Researcher: The target is RhaR, a transcriptional activator from Enterobacteriaceae: MDKLITALANSLECPFALDAFCQQEQCSERVLRQQFRAQTGMTINQYLRQVRICHAQYLLQHSPLMISEISMQCGFEDSNYFSVVFTRETGMTPSQWRHLSNQSD

The starting binder is a nanobody, numbered sequentially along its chain: QVQLVESGGGLAQAGGSLRLSCAASGRTLSIFTTAWFRQPPGKEREFVAAGQFIPDITYYADSVKGRFTISRDNAKNTVYLQMNSLKPEDTAVYYCAANSRPLSFRAERYDYWGQGTQVTVSS

Computed backbone of the complex, before any changes:
Amino acid sequence: MDKLITALANSLECPFALDAFCQQEQCSERVLRQQFRAQTGMTINQYLRQVRICHAQYLLQHSPLMISEISMQCGFEDSNYFSVVFTRETGMTPSQWRHLSNQSD
Amino acid sequence: QVQLVESGGGLAQAGGSLRLSCAASGRTLSIFTTAWFRQPPGKEREFVAAGQFIPDITYYADSVKGRFTISRDNAKNTVYLQMNSLKPEDTAVYYCAANSRPLSFRAERYDYWGQGTQVTVSS
Repeated sequence: MDKLITALANSLECPFALDAFCQQEQCSERVLRQQFRAQTGMTINQYLRQVRICHAQYLLQHSPLMISEISMQCGFEDSNYFSVVFTRETGMTPSQWRHLSNQSD
Repeated sequence: QVQLVESGGGLAQAGGSLRLSCAASGRTLSIFTTAWFRQPPGKEREFVAAGQFIPDITYYADSVKGRFTISRDNAKNTVYLQMNSLKPEDTAVYYCAANSRPLSFRAERYDYWGQGTQVTVSS
């Protein structure tokens, strides 16, 4: 399980290549999905979405990249949709997050 | 389904240090955003610090920046708040909070809460 969580957290792919992971670890996809949900309370896809938003938070805080560039690097093709998802998940817009997280530069 | 239990509170002198612990059971904290909030006497609950696992992001309220440090021990499923250079203004009930969402400064964005631990700093 820790290996899966680490692999998901370092991946921005959608969909994640779970079949390749299961082949390498010699485990059942179905069982792994069940264990992941039991241990975490969410699906693998729900976790991946949150990882992408967390990477966007990092880039907003640590880089001068434009919001459109950050959305692309985090796997979003539409920066307007990115802004909607980011706001829903974090409670503030990407611009608001950047301003508040960088105030003590 | 996640239970959070704070510990490490107590009485401290101004300029002293305390380390708060937040032990989780039920699910691993490694995938969770974890935050500390505090409620001073007669005041509303306020944000103190937050952190998440990957990417490793931490954020601190301006009033504690440079004095407090959030950290975690995944093997013990525990998050810590190291509080240095304590001031009487730090007197509050400290709450550990967590969710499975990206980091937020807003208390209503956190699904799981501990019971709180009292920190009292005398002059």

Where does it sit?

Modeller: On a mostly helical surface. CDR1 lies by the target's Thr40 and Tyr47, CDR2 along its Cys54 to Tyr58, and CDR3 reaches its Arg88 to Met92 and Trp97. Nothing here is measured in a lab: structures are predicted, and each effect is judged from the modelled interface. Each design mutates the incumbent, the best binder so far.

Researcher: Are P55W in CDR2 and P102F in CDR3 deleterious to binding?

Modeller: Yes, they are predicted to be. Pro55 rests on the target's Cys54, His55 and Tyr58, and Pro102 nestles among its Gln50, Ile53, Cys54, Glu89 and Thr90. Large aromatics may crowd either spot, but the variant can't be placed reliably.

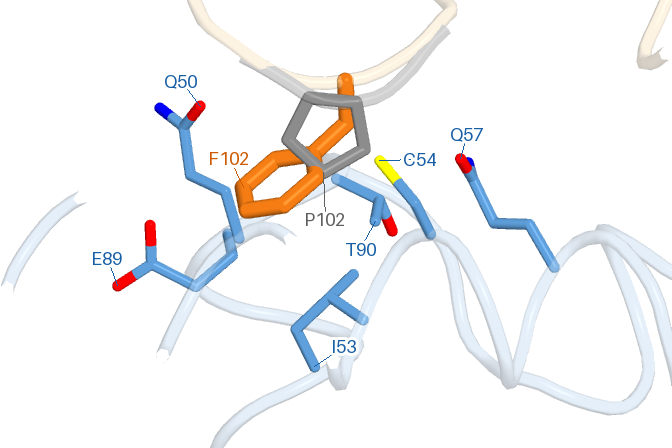
P102F beside target Ile53, Cys54 and Glu89, with the old side chain gray, the new one orange and target residues blue. Here and below, any dashes link polar atoms that lie close in one sampled model; the description keeps to bonds found in a majority of the models.

Researcher: Assume L29S and T33S in CDR1 and S104A in CDR3 were introduced. Would binding drop?

Modeller: No, it's predicted to stay level. Ser29 only grazes the target, position 33 makes no lasting contact, and 104 still skims target Thr90. The binder's Ser30 and Phe32 take over target Thr40 and Tyr47 from Ile31, so CDR1 seems adaptable.

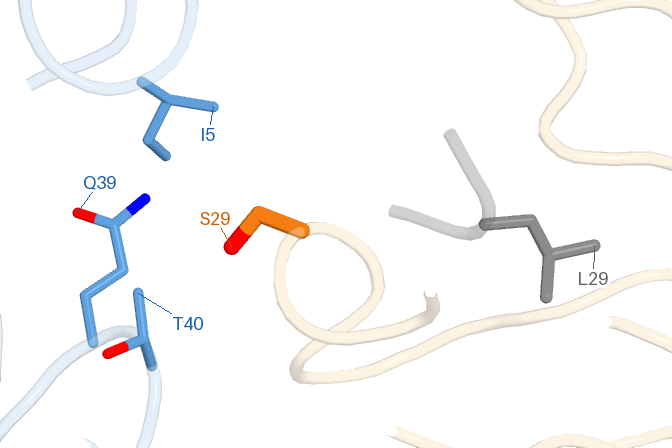
L29S near target Ile5, Gln39 and Thr40, with the old binder laid onto the new pose.

Researcher: Would a variant with Q52N in CDR2, plus L103I and R109Y in CDR3, outcompete the incumbent?

Modeller: Yes, the predictions suggest it would, and it becomes the incumbent. Tyr109 keeps a hydrogen bond to the target's Arg88 backbone and lies against its Glu89, Thr90 and Gly91, a stretch that may suit a flat ring. Ile103 preserves leucine's contacts, while the shorter Asn52 gives up a hydrogen bond to target Gln57. No single mutation can take the credit.

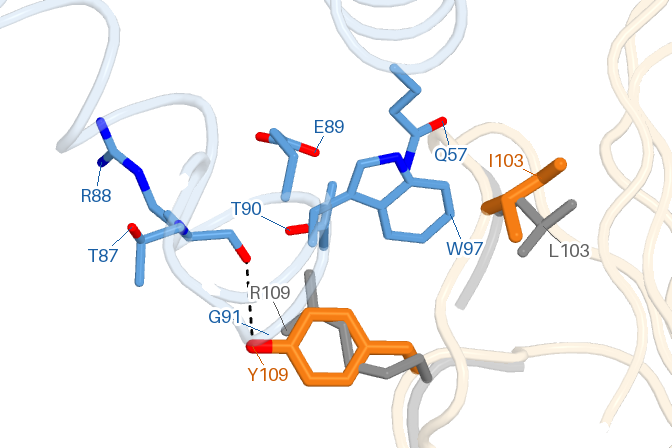
R109Y and L103I with target Gln57, Arg88 to Gly91, and Trp97.

Researcher: Does a design with I31V in CDR1, P102L and Y109A outperform the incumbent?

Modeller: No, it is predicted to underperform, and its position is uncertain. Valine shortens a side chain touching target Ile5, Thr40 and Tyr47, leucine removes proline's backbone constraint, and alanine discards the ring at 109. Any could contribute.

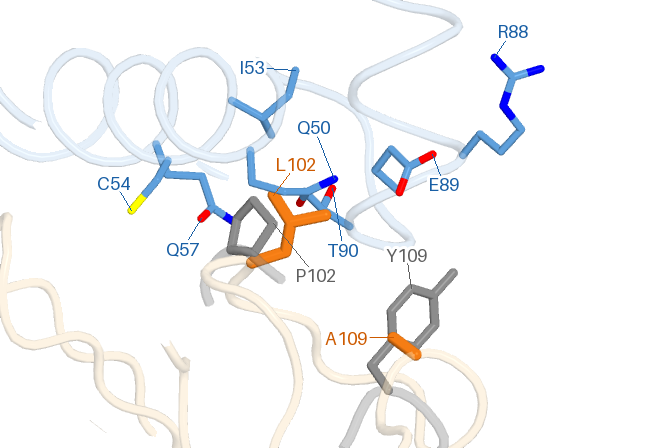
P102L and Y109A with target Ile53, Cys54 and Arg88 to Thr90.

Researcher: Are N52D and Y59W in CDR2, with Y109E, deleterious?

Modeller: Yes, by prediction, with no dependable arrangement to inspect. Tyr59 hydrogen-bonds to the target's Gln57 backbone and touches its Trp97, where tryptophan may be too bulky. The others add negative charge, possibly unwelcome for 109 beside target Glu89.

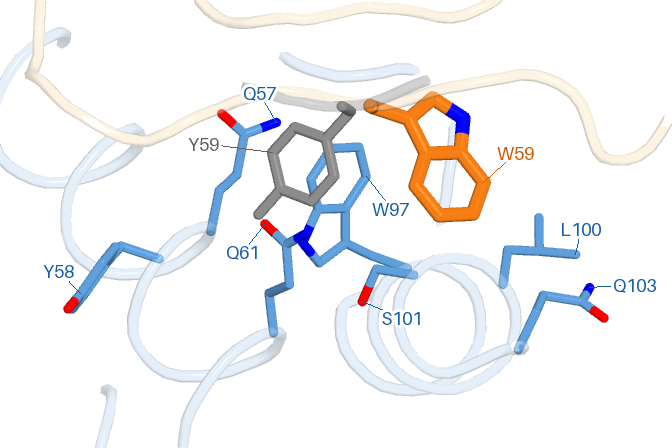
Y59W among target Gln57, Gln61, Trp97 and Ser101.

Researcher: Assume I31W, P102H and, in CDR3, F105H. Does binding drop?

Modeller: Yes, it's predicted to drop sharply. Phe105 sits against the target's hydrophobic Met92, Trp97 and Leu100, probably a poor home for polar histidine. Positions 31 and 102 also gain bulk, and the new contacts are unresolved.

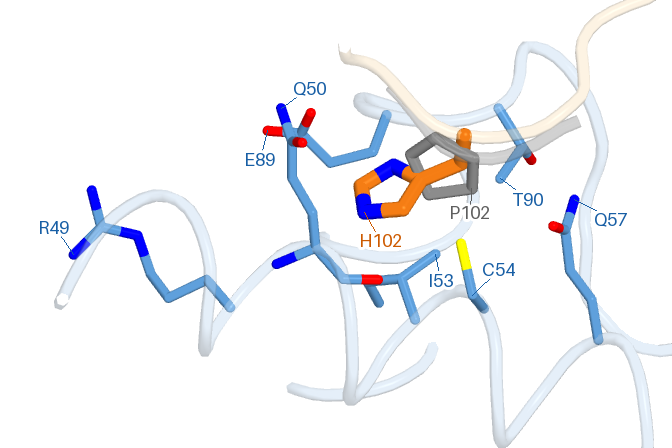
P102H near target Gln50, Ile53, Cys54 and Glu89.

Researcher: Would R27S in CDR1, with S100R and P102R in CDR3, outcompete the incumbent?

Modeller: No, it would likely lose badly. Serine lacks the reach of Arg27, which touches target Gln39. Long, charged arginines replace small residues near target Met42 and Ile53 and may not fit, though the docking is too doubtful to tell.

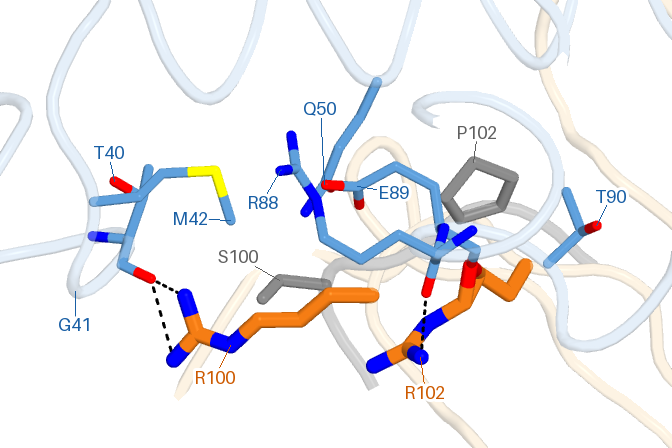
P102R and S100R with target Met42, Gln50, Glu89 and Thr90.

Researcher: Does I54S in CDR2, paired with P102L, outperform the incumbent?

Modeller: No, it falls far short in the prediction and finds no settled placement. Serine removes the hydrophobic bulk that meets target Ala9. Every replacement of Pro102 so far accompanies a loss, suggesting its compact ring matters, though it never changes alone.

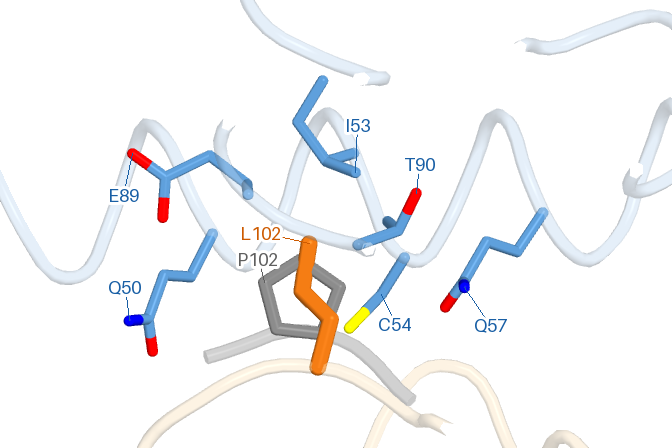
P102L beside target Ile53, Cys54 and Thr90.

Researcher: Is combining N52P, I54L and Y109K deleterious?

Modeller: Yes, it's expected to be. Proline may distort CDR2, leucine reshapes the side chain at target Ala9, and lysine offers no ring to target Glu89 through Gly91. The modelled complex is too uncertain to separate these.

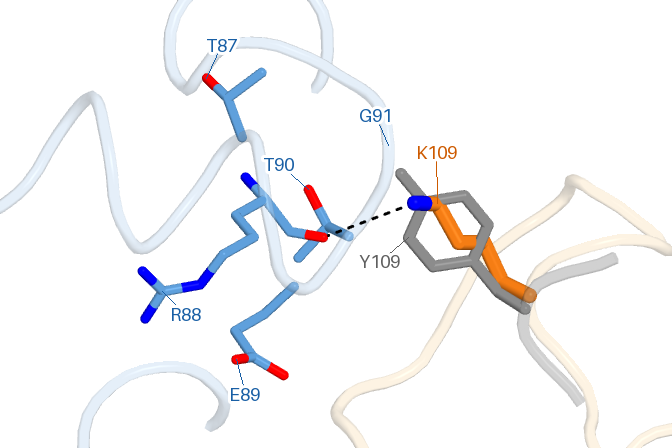
Y109K beside target Thr87 to Gly91.

Researcher: Assume S104A alone. Is binding predicted to fall?

Modeller: No, to hold steady. In the incumbent, Ser104 hydrogen-bonds to the target's Thr90 backbone. Alanine loses that bond but still touches Thr90, so the hydroxyl appears dispensable.

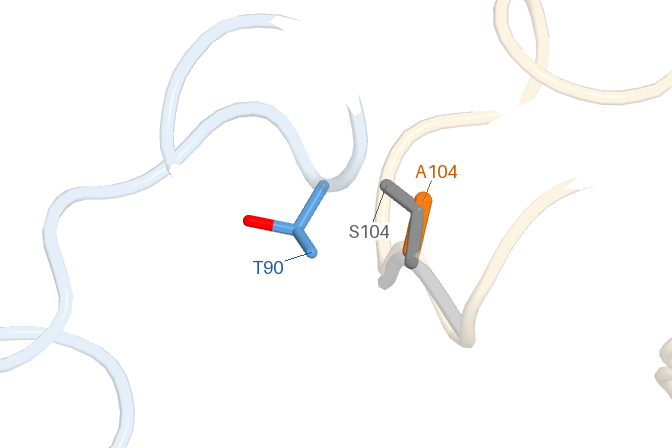
S104A next to target Thr90.

Researcher: Would S30G in CDR1, D56N in CDR2 and R101Y in CDR3 outcompete the incumbent?

Modeller: No, they would probably lose heavily. The original residues only brush the target, at Ile5, Tyr58, and Gln50 and Glu89 respectively. With no trustworthy placement for the variant, contacts don't explain the loss.

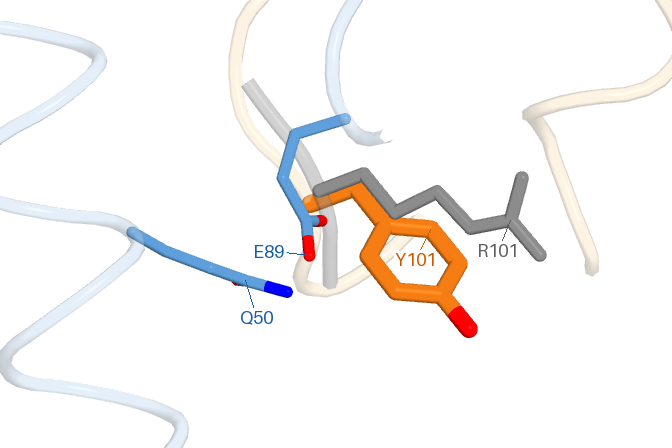
R101Y near target Gln50 and Glu89.

Researcher: Does P55T outperform the incumbent?

Modeller: Yes, it's predicted to, and it is carried forward. Threonine keeps target Cys54 and His55 and adds Tyr58, which proline no longer reaches in the incumbent. The binder's Ser30 and Phe32 also replace Ile31 against target Thr40 and Tyr47. This mutation earns the credit alone, perhaps because a small residue without proline's constraint lets the loop settle.

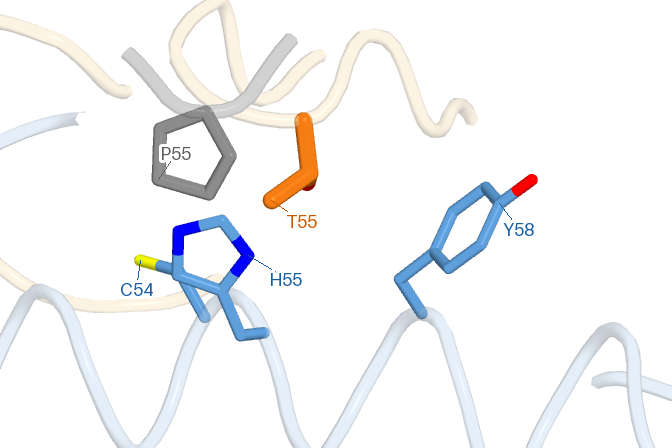
P55T against target Cys54, His55 and Tyr58.

Researcher: Are Y59V and Y109R deleterious?

Modeller: No, they're predicted to be neutral. Val59 keeps target Ser101 and exchanges Leu100 for Trp97. Arg109 touches less of the target than tyrosine but retains the hydrogen bond to its Arg88 backbone. Neither ring seems essential, at least when both change together.

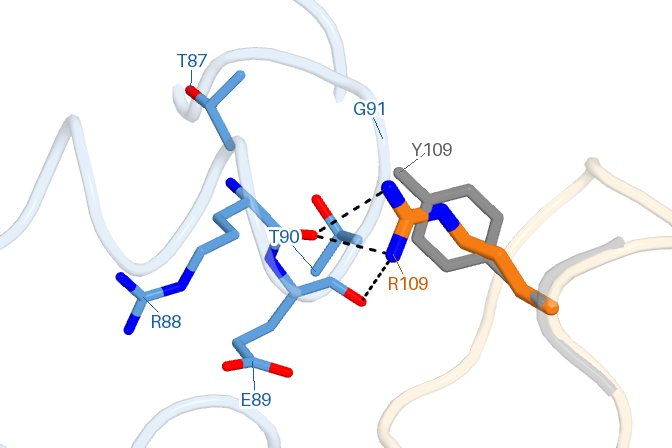
Y109R beside target Thr87 to Gly91.

Researcher: Assume I103L restores the original leucine. Does binding drop?

Modeller: No, it's predicted to stay level. Both residues lean on target Trp97 and hydrogen-bond to target Gln57 through their own backbone, which presumably makes the side chain's branching unimportant.

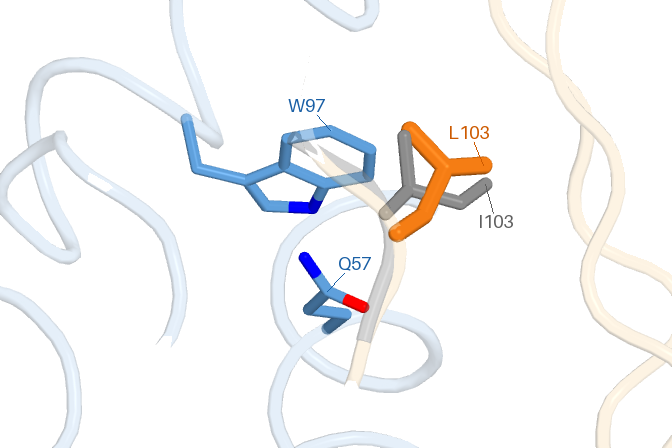
I103L with target Gln57 and Trp97.

Researcher: Would S30G and N52I, with R106P in CDR3, outcompete the incumbent?

Modeller: No, they're expected to lose by a wide margin. Gly30 leaves target Tyr47 and only skims Thr40. Ile52 still meets target Cys54, but the binder's Thr55 loses Cys54 and Tyr58, and Thr58 loses its backbone bond to target Gln61. Pro106 forfeits just a faint contact, though it could strain CDR3. Both designs with Gly30 fare badly, making it a suspect.

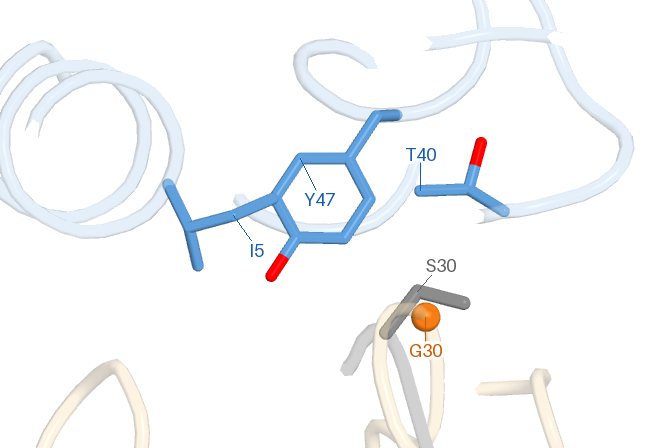
S30G near target Ile5, Thr40 and Tyr47.

Researcher: Does I54V with R106S outperform the incumbent?

Modeller: No, their predicted binding is alike. Val54 touches target Ala9 instead of Val51 and His55, while the binder's Phe32 picks up target Gln50 and Val51, possibly compensating. Ser106 drops a glancing contact with target Gly91, so that arginine seems expendable.

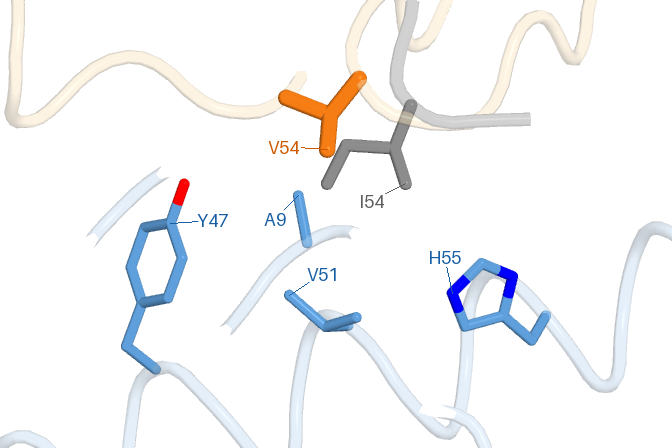
I54V among target Ala9, Val51 and His55.

Researcher: Are I57S in CDR2 and R101G deleterious?

Modeller: No, they're predicted to be advantageous, giving a new incumbent. Ser57 keeps target Tyr58 but gives up Gln57 and Trp97, and Gly101, like the arginine, hardly meets the target. The binder's Arg27 gains target Gly41, and Phe32 gains Gln50 and Val51. Shedding bulk may let the loops seat better, but the mutated residues' own contacts don't explain the gain.

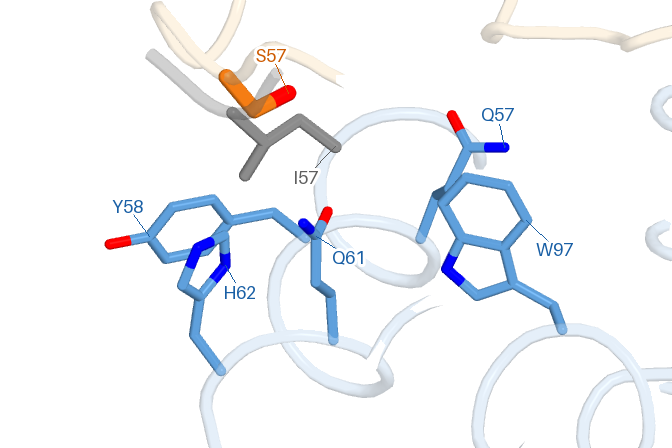
I57S near target Gln57, Tyr58 and Trp97.

Researcher: Assume F32K in CDR1 and S104N. Does binding drop?

Modeller: Yes, it's predicted to. Lys32 keeps phenylalanine's neighbours, target Tyr47, Gln50 and Val51, but brings charge to a largely nonpolar spot. Asn104 adds a hydrogen bond to the target's Glu89 backbone, while Tyr109 loses its bond to target Arg88. Either mutation could be responsible.

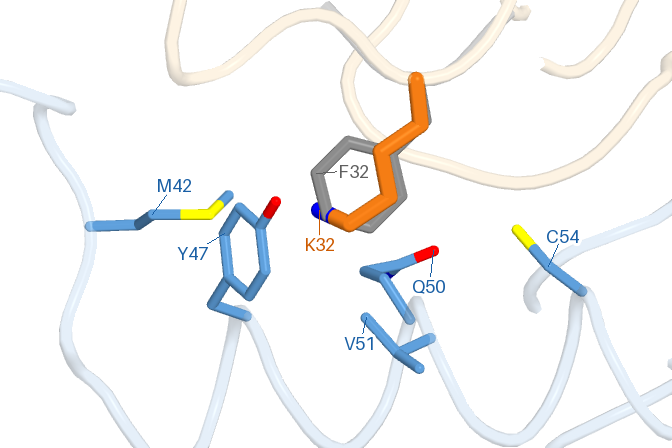
F32K against target Tyr47, Gln50 and Val51.

Researcher: Would F32L and T34A in CDR1, with F105L, outcompete the incumbent?

Modeller: Yes, the predictions say it would, and it takes over. Leu32 keeps only target Tyr47, Leu105 keeps target Met92 and Leu100 but not Trp97, and position 34 has no lasting contact either way. The leucines preserve hydrophobicity with less bulk, which may ease the fit, but the contacts don't account for the improvement.

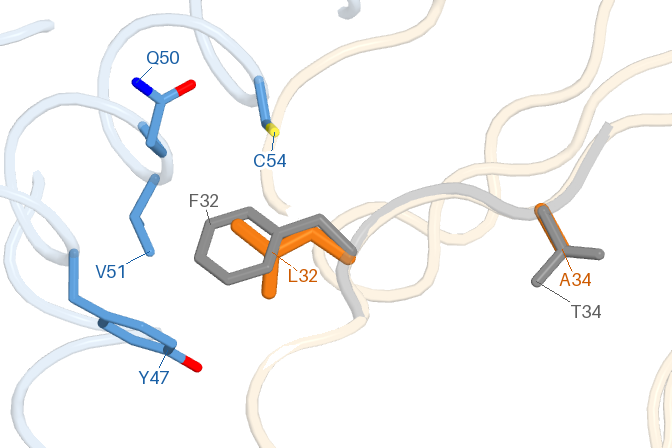
F32L and T34A, with target Tyr47, Gln50, Val51 and Cys54.

Researcher: Which design is best overall?

Modeller: That one, which is predicted to bind far better than the start, with a confidently modelled interface. It carries F32L, T34A, Q52N, P55T, I57S, R101G, L103I, F105L and R109Y: QVQLVESGGGLAQAGGSLRLSCAASGRTLSILTAAWFRQPPGKEREFVAAGNFITDSTYYADSVKGRFTISRDNAKNTVYLQMNSLKPEDTAVYYCAANSGPISLRAEYYDYWGQGTQVTVSS

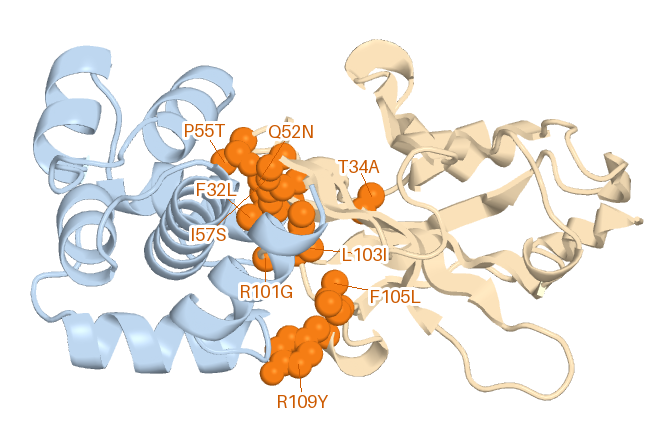
The final complex, target pale blue and binder pale orange, with side chains that differ from the start as orange spheres.

Researcher: What does this target want from a binder?

Modeller: In CDR3, the predictions favor proline at 102 against the target's Ile53, Cys54, Glu89 and Thr90. They favor isoleucine or leucine at 103, touching target Trp97 with its backbone bonded to Gln57, and a hydrophobic residue at 105 for target Met92 and Leu100. Position 109 suits tyrosine or arginine, both able to hydrogen-bond to the target's Arg88 backbone.

In CDR2, they favor threonine at 55 against target His55 and Tyr58, the only gain traced to a single mutation, with isoleucine or valine at 54. In CDR1, the best design places Arg27 along target Ala38 to Gly41, Ser30 on target Thr40 and a nonpolar Leu32 on target Tyr47. Small residues suffice at binder positions 57, 101 and 104.

They disfavor designs that replace Pro102, put glycine at 30 or tryptophan at 55, or bring lysine to 32 or histidine to 105, although each of those changes comes only alongside others.